The target is a response regulator from Paraburkholderia tropica, possibly a single domain of it: MPRVLVVDDLAAARQAIVALLALEGFDVRAAASGPEAVDLVREWPPHVVVLDVTMPEHDGFAVAAVLRGLRSTAEAVIVATTGYDIDELKAKGPLENFDALFLKGEDGALLTTLIRTAIVQKGEAA

The starting binder is a nanobody: QVQLVESGGGLVQPGGSLRLSCAASGFTISTYLMGWYRQAPGKQRELVARFLLGGPASYADSVKGRFTISGDNAKNTVYLQMNSLKPEDTAVYYCNAINLLLLDAGGGFDYWGQGTQVTVSS

The two are predicted to dock like this:
């Protein structure tokens, strides 16, 4: 059962994503901030991190970079969630630390599909 | 190289139908978020329909129930079936492809066709 960490500072969005993924059979935990996420992954290393990059109070791109530097999450699938359009997203920060992109407003089933596909692709990269 | 080539536009009377095609090359459509956008003169480009092949589709409210996005993986082609056309549907229609699996973060991940004109006029 893949472990998924959801990082989003907006409680309603965070709770909705957690509920969706738990229903789909993932082992889900959540963090409201980058620092909280970093503390949590030390004791509970996730296979997948779903990370909101549109949060105004902290830099989701920087959080992704930090997670790539930690042994527990260096090889995790990191999915960016965004309310930006693609051109805005490209201007906001580097995408090199993410494996997949979920556009907010799309059906939640797309997020589940992206996670499952990205896990398989990362496992096949060898 | 990624290419998207739209076809099937034209002049049609109100209430009529058209089917747009978007032939893709350089990638497999089943792994991309495929979509149709449209732009009328003097207006911003707007989403019409978008889906990942095999998943649920998203539609603009103004086209729900009239337009259907679909795909043929064997032909690597995406379609937009447009029924009950109205003068307000007059626009250039663009095919769009987004690689949500960011496999080449250094390259482009969203791609556009050149567009096909749809004109709905009595």
């Amino acid at each position: 059962m893949p472990r998924v960490l959801v990082v989003d500072d907006l409680a309603a969005a965070r709770q909705a994503i957690v509920a969706l993924l738990a229903l789909e059979g993932f082992d889900v935990r959540a963090a409201a901030s980058g620092p909280e996420a970093v503390d949590l992954v030390r004791e509970w290393p996730p296979h997948v991190v779903v990370l909101d990059v549109t949060m105004p109070e902290h830099d989701g791109f920087a959080v992704a970079a930090v997670l790539r530097g930690l042994r527990s999450t260096a090889e995790a699938v990191i999915v960016a969630t965004t309310g930006y359009d693609i051109d805005e997203l490209k201007a906001k920060g580097p995408l090199e630390n993410f494996d997949a992109l979920f556009l907010k407003g799309e059906d939640g089933a797309l997020l589940t599909t992206l996670i499952r596909t990205a896990i398989v692709q990362k496992g096949e990269a060898a | 190289q990624v290419q998207l080539v739209e076809s099937g536009g034209g002049l049609v009377q109100p209430g009529g139908s058209l089917r747009l095609s978007c032939a893709a090359s350089g990638f497999t459509i089943s792994t991309y978020l495929m979509g149709w956008y449209r732009q009328a003169p003097g207006k911003q480009r707007e989403l019409v329909a978008r889906f990942l092949l095999g998943g649920p589709a998203s539609y603009a409210d103004s086209v729900k129930g009239r337009f259907t996005i679909s795909g043929d993986n064997a032909k690597n082609t995406v379609y937009l079936q447009m029924n009950s056309l109205k003068p307000e549907d007059t626009a250039v229609y663009y095919c769009n492809a987004i690689n949500l699996l960011l496999l080449d973060a250094g390259g482009g991940f969203d791609y556009w066709g050149q567009g096909t004109q749809v004109t709905v006029s009595s």

Residues are numbered sequentially along each chain, not by an antibody scheme. All structures and binding effects described here come from computation rather than experiment.

The site combines hydrophobic and charged surfaces. The binder's CDR3 lies against a target strand around Leu101 and helical residues including Ile86, Leu114 and Thr117. Its CDR2 meets target Leu110 and an acidic loop carrying Glu106 and Asp107. Each variant is made from the best design so far, the current lead, and compared with it.

## Variant 1: position 58

Replacing binder Ser58 with Leu in CDR2 is predicted to improve binding. Serine donates a hydrogen bond to target Glu106, whereas leucine only grazes Gly105 and Glu106. These contacts do not explain the gain, though they suggest that the hydrogen bond is dispensable. Leu58 is carried forward.

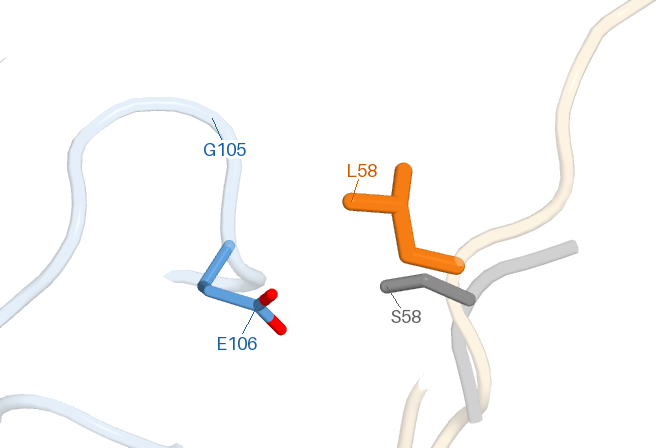
Ser58 to Leu near target Gly105 and Glu106, with the old side chain gray, the new one orange and target residues blue. Each close-up shows one of several predicted models, with close polar atoms joined by dashes; the text follows the consensus of the predictions, so the two can differ.

## Variant 2: positions 33 and 100

Changing Leu33 to Ile in CDR1 and Leu100 to Ile in CDR3 is predicted to be deleterious. In the current lead, binder Leu33 rests against target Glu106. Binder Leu100 packs against target Leu101, Leu110 and Leu114 and forms a backbone hydrogen bond with that Leu101. The variant cannot be placed reliably on the target. Isoleucine branches closer to the backbone and may fit less well, but either replacement could be responsible. Both leucines stay.

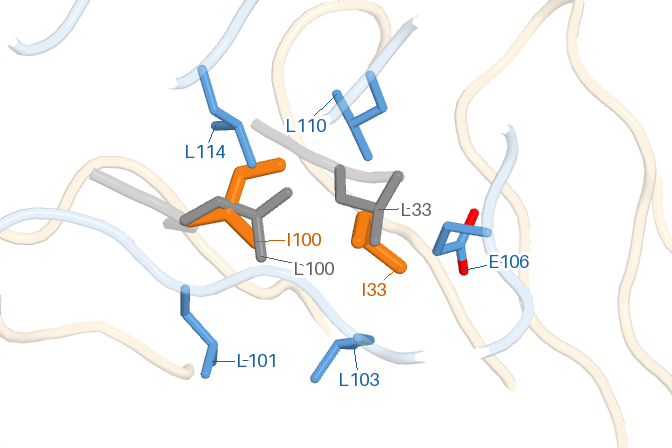
Leu33 to Ile and Leu100 to Ile, with target Leu101, Leu103, Glu106, Leu110 and Leu114.

## Variant 3: position 50

With Arg50 to Asn in CDR2, the modelled interaction gets weaker. The binder's arginine forms a salt bridge with target Glu106, and no dependable binding geometry emerges without it. Asparagine is shorter and uncharged, so the loss probably reflects a need for both reach and positive charge. Arg50 is retained.

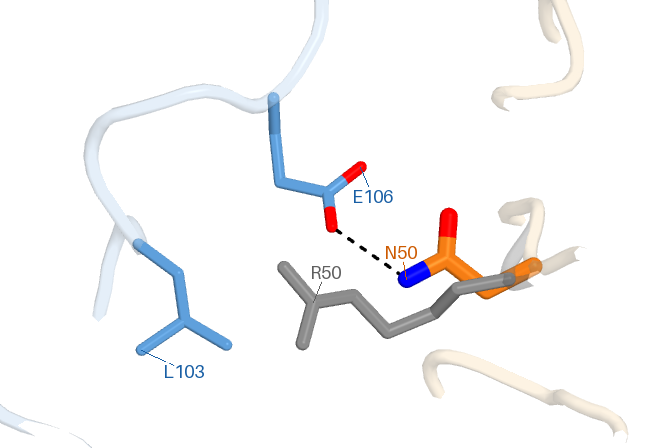
Arg50 to Asn, with target Leu103 and Glu106.

## Variant 4: positions 33 and 109

Combining Leu33 to Ala in CDR1 with Phe109 to Tyr in CDR3 is predicted to impair binding. Binder Leu33 contacts target Glu106, and binder Phe109 lies against target Ile86, Lys90 and Leu95. Alanine removes packing surface while tyrosine adds a hydroxyl, but the variant's placement is too uncertain to show what either does. Neither is adopted.

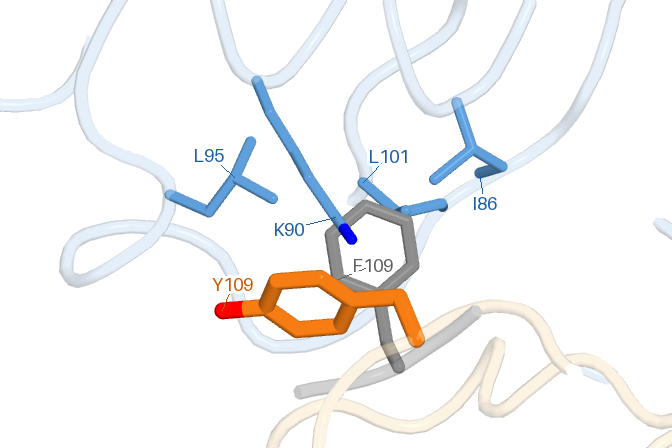
Phe109 to Tyr, with target Ile86, Lys90, Leu95 and Leu101.

## Variant 5: position 52

Leu52 to Tyr in CDR2 makes the nanobody more likely to bind, by the model. Both side chains pack against target Leu110, so no new partner accounts for the gain. A broad aromatic ring may simply cover that leucine better. Tyr52 joins the current lead.

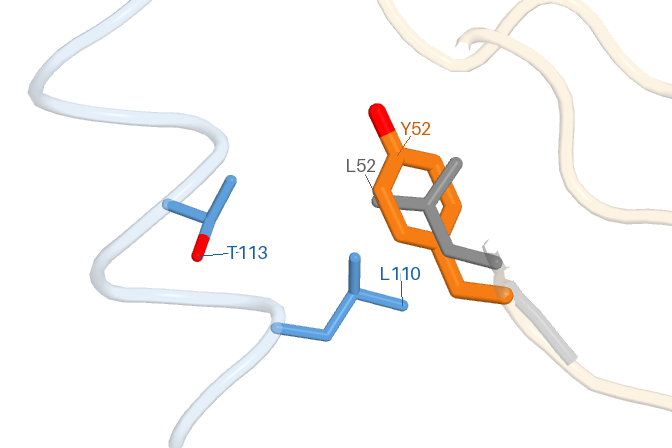
Leu52 to Tyr, with target Leu110 and Thr113.

## Variant 6: position 52

Exchanging Tyr52 for Ile is predicted to impair binding. Isoleucine still touches target Leu110, just as tyrosine does. Since both aliphatic residues fare worse than tyrosine, size or ring shape appears to matter more here than hydrophobicity alone. Tyr52 stays.

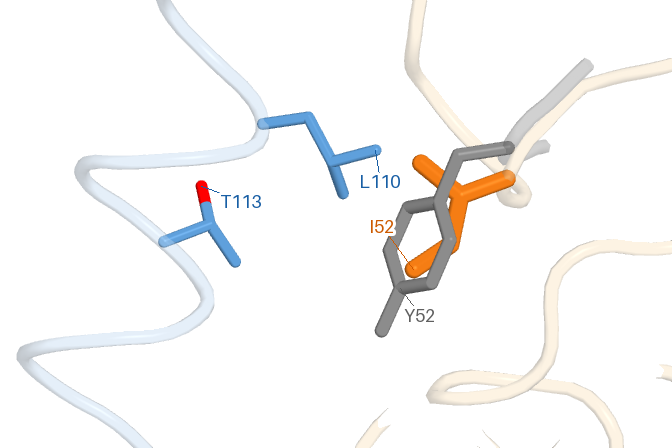
Tyr52 to Ile, with target Leu110 and Thr113.

## Variant 7: positions 56 and 100

Pro56 to Arg in CDR2, together with Leu100 to His in CDR3, is predicted to be strongly deleterious. Binder Pro56 sits against target Asp107, while binder Leu100 nestles among three target leucines. The variant yields no trustworthy arrangement of the complex. A polar histidine plausibly suits that greasy patch poorly, although its effect cannot be separated from the arginine's. The current lead stands.

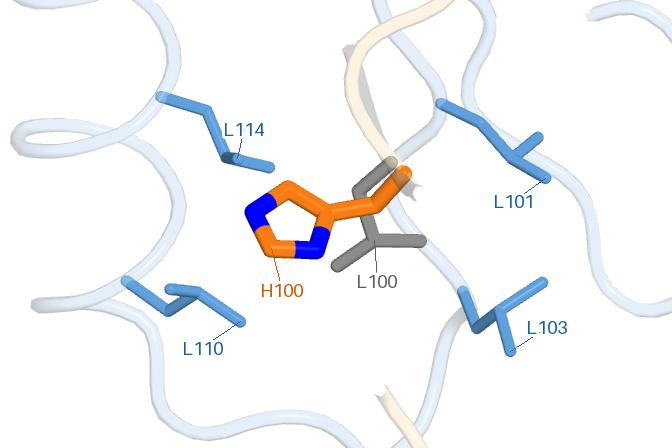
Leu100 to His, with target Leu101, Leu103, Leu110 and Leu114.

## Variant 8: position 33

The modelled interaction weakens when binder Leu33 becomes His. Both residues pack against target Glu106, so the contacts leave the loss unexplained. Leucine's shape and nonpolar surface may be preferred, which would also fit the paired variants containing Ile33 and Ala33. Leu33 is kept.

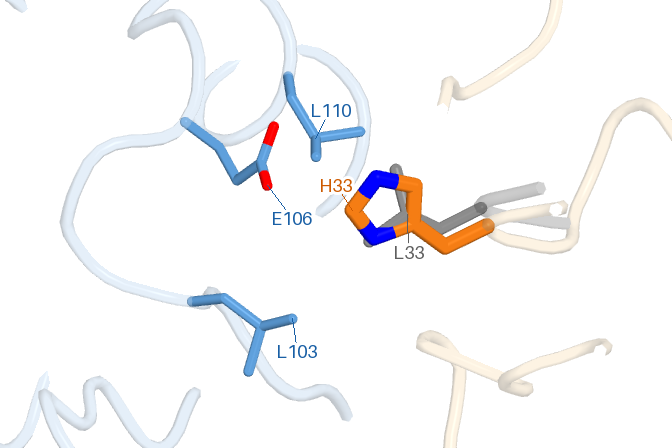
Leu33 to His, with target Leu103, Glu106 and Leu110.

## Variant 9: positions 55 and 110

Gly55 to Tyr in CDR2, paired with Asp110 to Thr in CDR3, is predicted to improve binding greatly. Glycine has no consistent target contact, whereas Tyr55 packs against target Ala109 and Leu110 and hydrogen bonds to Thr113. Binder Asp110 touches target Ile86 and forms a salt bridge with Lys90, but also sits near the like charge of Asp87. Threonine gives up the salt bridge and packs against Ile86 and Lys90.

Elsewhere, binder Leu33 gains contact with target Leu103, and binder Trp112 with target Ile86. Binder Leu100 loses target Leu110, and binder Phe109 loses target Ile86. Added helix coverage and relief of repulsion could both help, but their shares are unknown. Both replacements are carried forward.

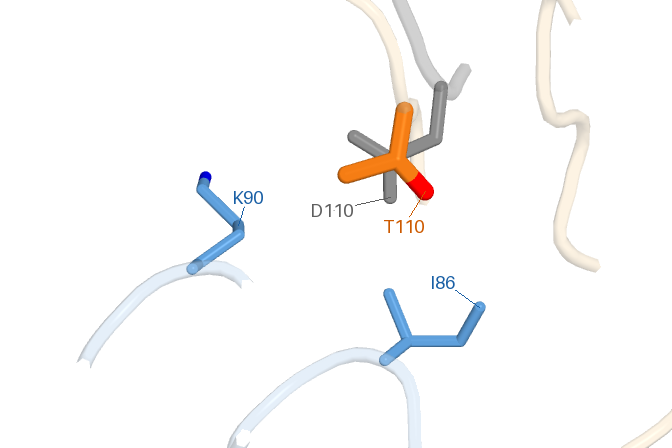
Asp110 to Thr, with target Ile86 and Lys90.

## Variant 10: position 55

After Tyr55 to Gln, the binder is less likely to bind, by the model. Glutamine still packs against target Ala109 and Leu110, but hydrogen bonds to the backbone of Leu110 instead of to Thr113. Binder Leu100 regains target Leu110, while binder Leu102 loses target Leu95. The comparison suggests that tyrosine's rigid ring, its bond to Thr113, or both are useful. Tyr55 remains.

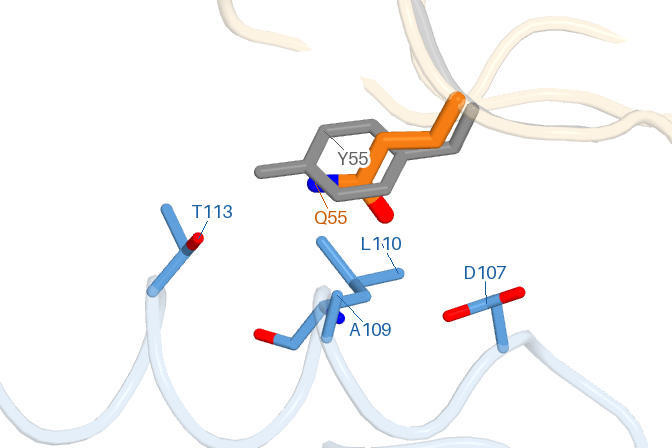
Tyr55 to Gln, with target Asp107, Ala109, Leu110 and Thr113.

## Variant 11: position 56

Binder Pro56 to Lys is predicted to be neutral. Lysine preserves the packing against target Asp107 and adds a hydrogen bond to it through the backbone, while binder Phe109 recovers contact with target Ile86. No salt bridge appears, a reminder that neighboring opposite charges need not pair. The current lead keeps Pro56.

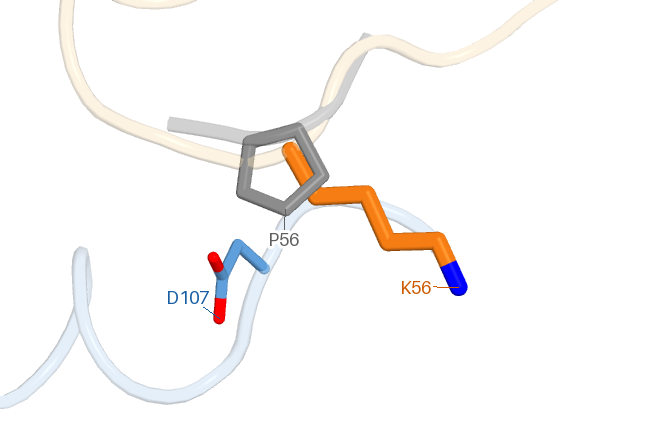
Pro56 to Lys, with target Asp107.

## Variant 12: position 96

Changing Asn96 to Asp in CDR3 makes the modelled interaction much weaker. Asparagine only brushes target Ile86, and aspartate makes no persistent target contact. Binder Trp112 loses Ile86, binder Phe109 trades target Leu89 for Ile86, and binder Leu101 gains target Ala118. The two side chains are similar in size, so a charge at the base of CDR3 may disturb the surrounding packing. Asn96 is retained.

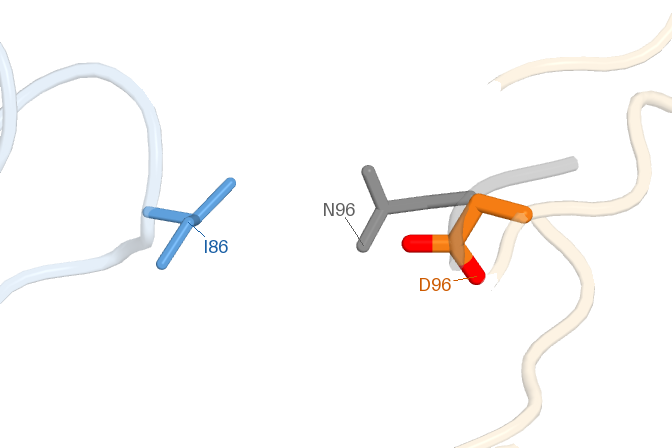
Asn96 to Asp, with target Ile86.

## Variant 13: positions 58 and 100

Leu58 to Trp in CDR2 plus Leu100 to Phe in CDR3 is predicted to impair binding severely. Binder Leu58 lightly touches target Gly105 and Glu106. Binder Leu100 packs against target Leu101 and Leu114 and keeps its backbone bond to the strand. With the two bulkier residues, the binder finds no convincing position. Crowding at either place is possible, and both replacements are dropped.

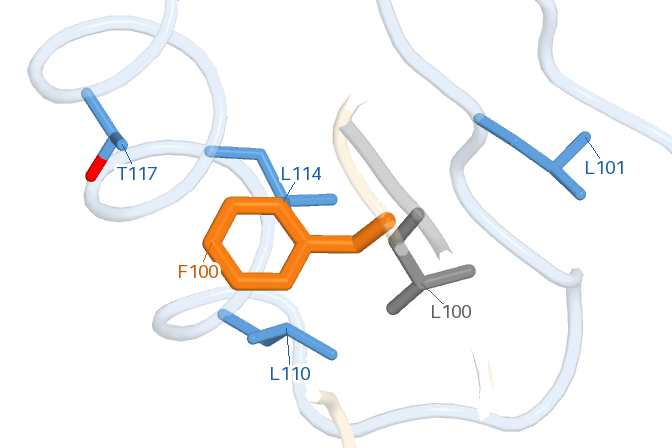
Leu100 to Phe, with target Leu101, Leu110, Leu114 and Thr117.

## Variant 14: position 109

On its own, binder Phe109 to Tyr is predicted to be beneficial. Phenylalanine here contacts target Leu89, Lys90, Leu95 and Leu101. Tyrosine keeps the three leucines and loses Lys90, with no new hydrogen bond to explain the gain. The result points toward Ala33 as the liability in variant 4, although the surrounding design has changed since then. Tyr109 enters the current lead.

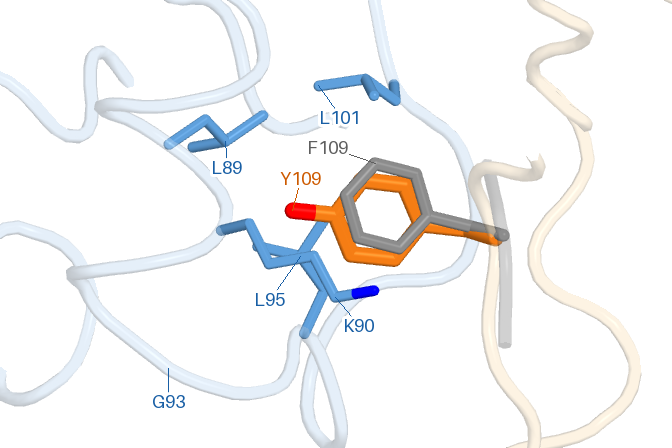
Phe109 to Tyr, with target Leu89, Lys90, Gly93, Leu95 and Leu101.

## Variant 15: position 101

Replacing the binder's Leu101 with Gly in CDR3 leaves it far less likely to bind, by the model. This leucine packs against target Leu114, Thr117 and Ala118 along one helix, and without it the complex has no well-defined geometry. Glycine removes that hydrophobic surface and probably loosens the loop as well. The leucine stays.

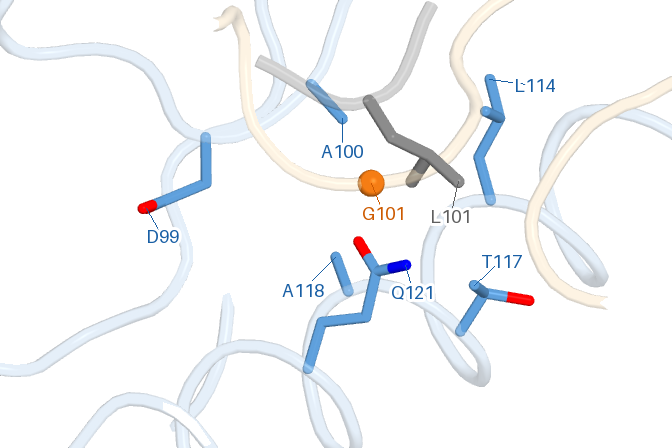
Binder Leu101 to Gly, with target Asp99, Ala100, Leu114, Thr117, Ala118 and Gln121.

## Variant 16: position 96

Binder Asn96 to Lys is predicted to be strongly deleterious. Where asparagine skims target Ile86, lysine forms a salt bridge with target Asp87, but binder Arg45 loses its own bridge to that residue. Binder Leu102 also loses target Leu95, and binder Tyr109 exchanges target Leu89 for Ile86. The new ion pair thus only displaces an existing one. Taken with Asp96, this suggests that the position tolerates neither charge well, and Asn96 is kept.

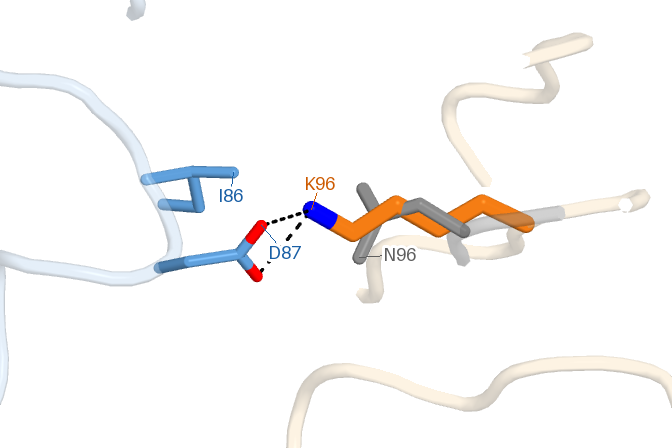
Asn96 to Lys, with target Ile86 and Asp87.

## The resulting design

The best design overall is variant 14, which carries Leu52 to Tyr, Gly55 to Tyr, Ser58 to Leu, Phe109 to Tyr and Asp110 to Thr. It is predicted to bind far better than the starting nanobody, and its interface is modelled with confidence.

Its sequence is: QVQLVESGGGLVQPGGSLRLSCAASGFTISTYLMGWYRQAPGKQRELVARFYLGYPALYADSVKGRFTISGDNAKNTVYLQMNSLKPEDTAVYYCNAINLLLLDAGGGYTYWGQGTQVTVSS

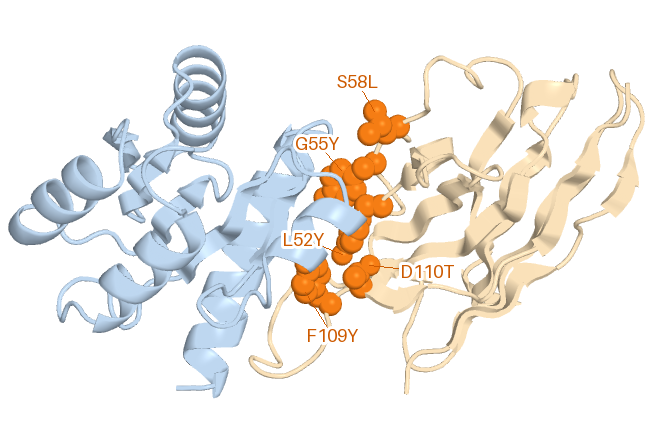
The whole final complex, with the target pale blue, the binder pale orange and the side chains that differ from the start as orange spheres.

## What this target wants

The predictions favor a hydrophobic CDR3 that hydrogen bonds to the target's backbone at Leu101 and Asp99, through binder Leu100 and Leu102 respectively. Binder Leu101 covers the helix around target Thr117, and Tyr109 lies against target Leu89, Leu95 and Leu101. Binder Ile98, Thr110 and Trp112 gather around target Ile86.

In CDR2, they favor tyrosines at 52 and 55 over target Leu110, with Tyr55 also bonding to Thr113. Binder Arg50 pairs with target Glu106, with binder Leu33 alongside, and framework Arg45 pairs with target Asp87. Position 58 does better with leucine than serine, and 56 accepts proline or lysine.

The predictions argue against a charge at binder position 96, glycine at 101, histidine at 33, asparagine at 50, and giving up the rings at 52 and 55. Leu100 also looks best left alone, although every replacement there came with a second change.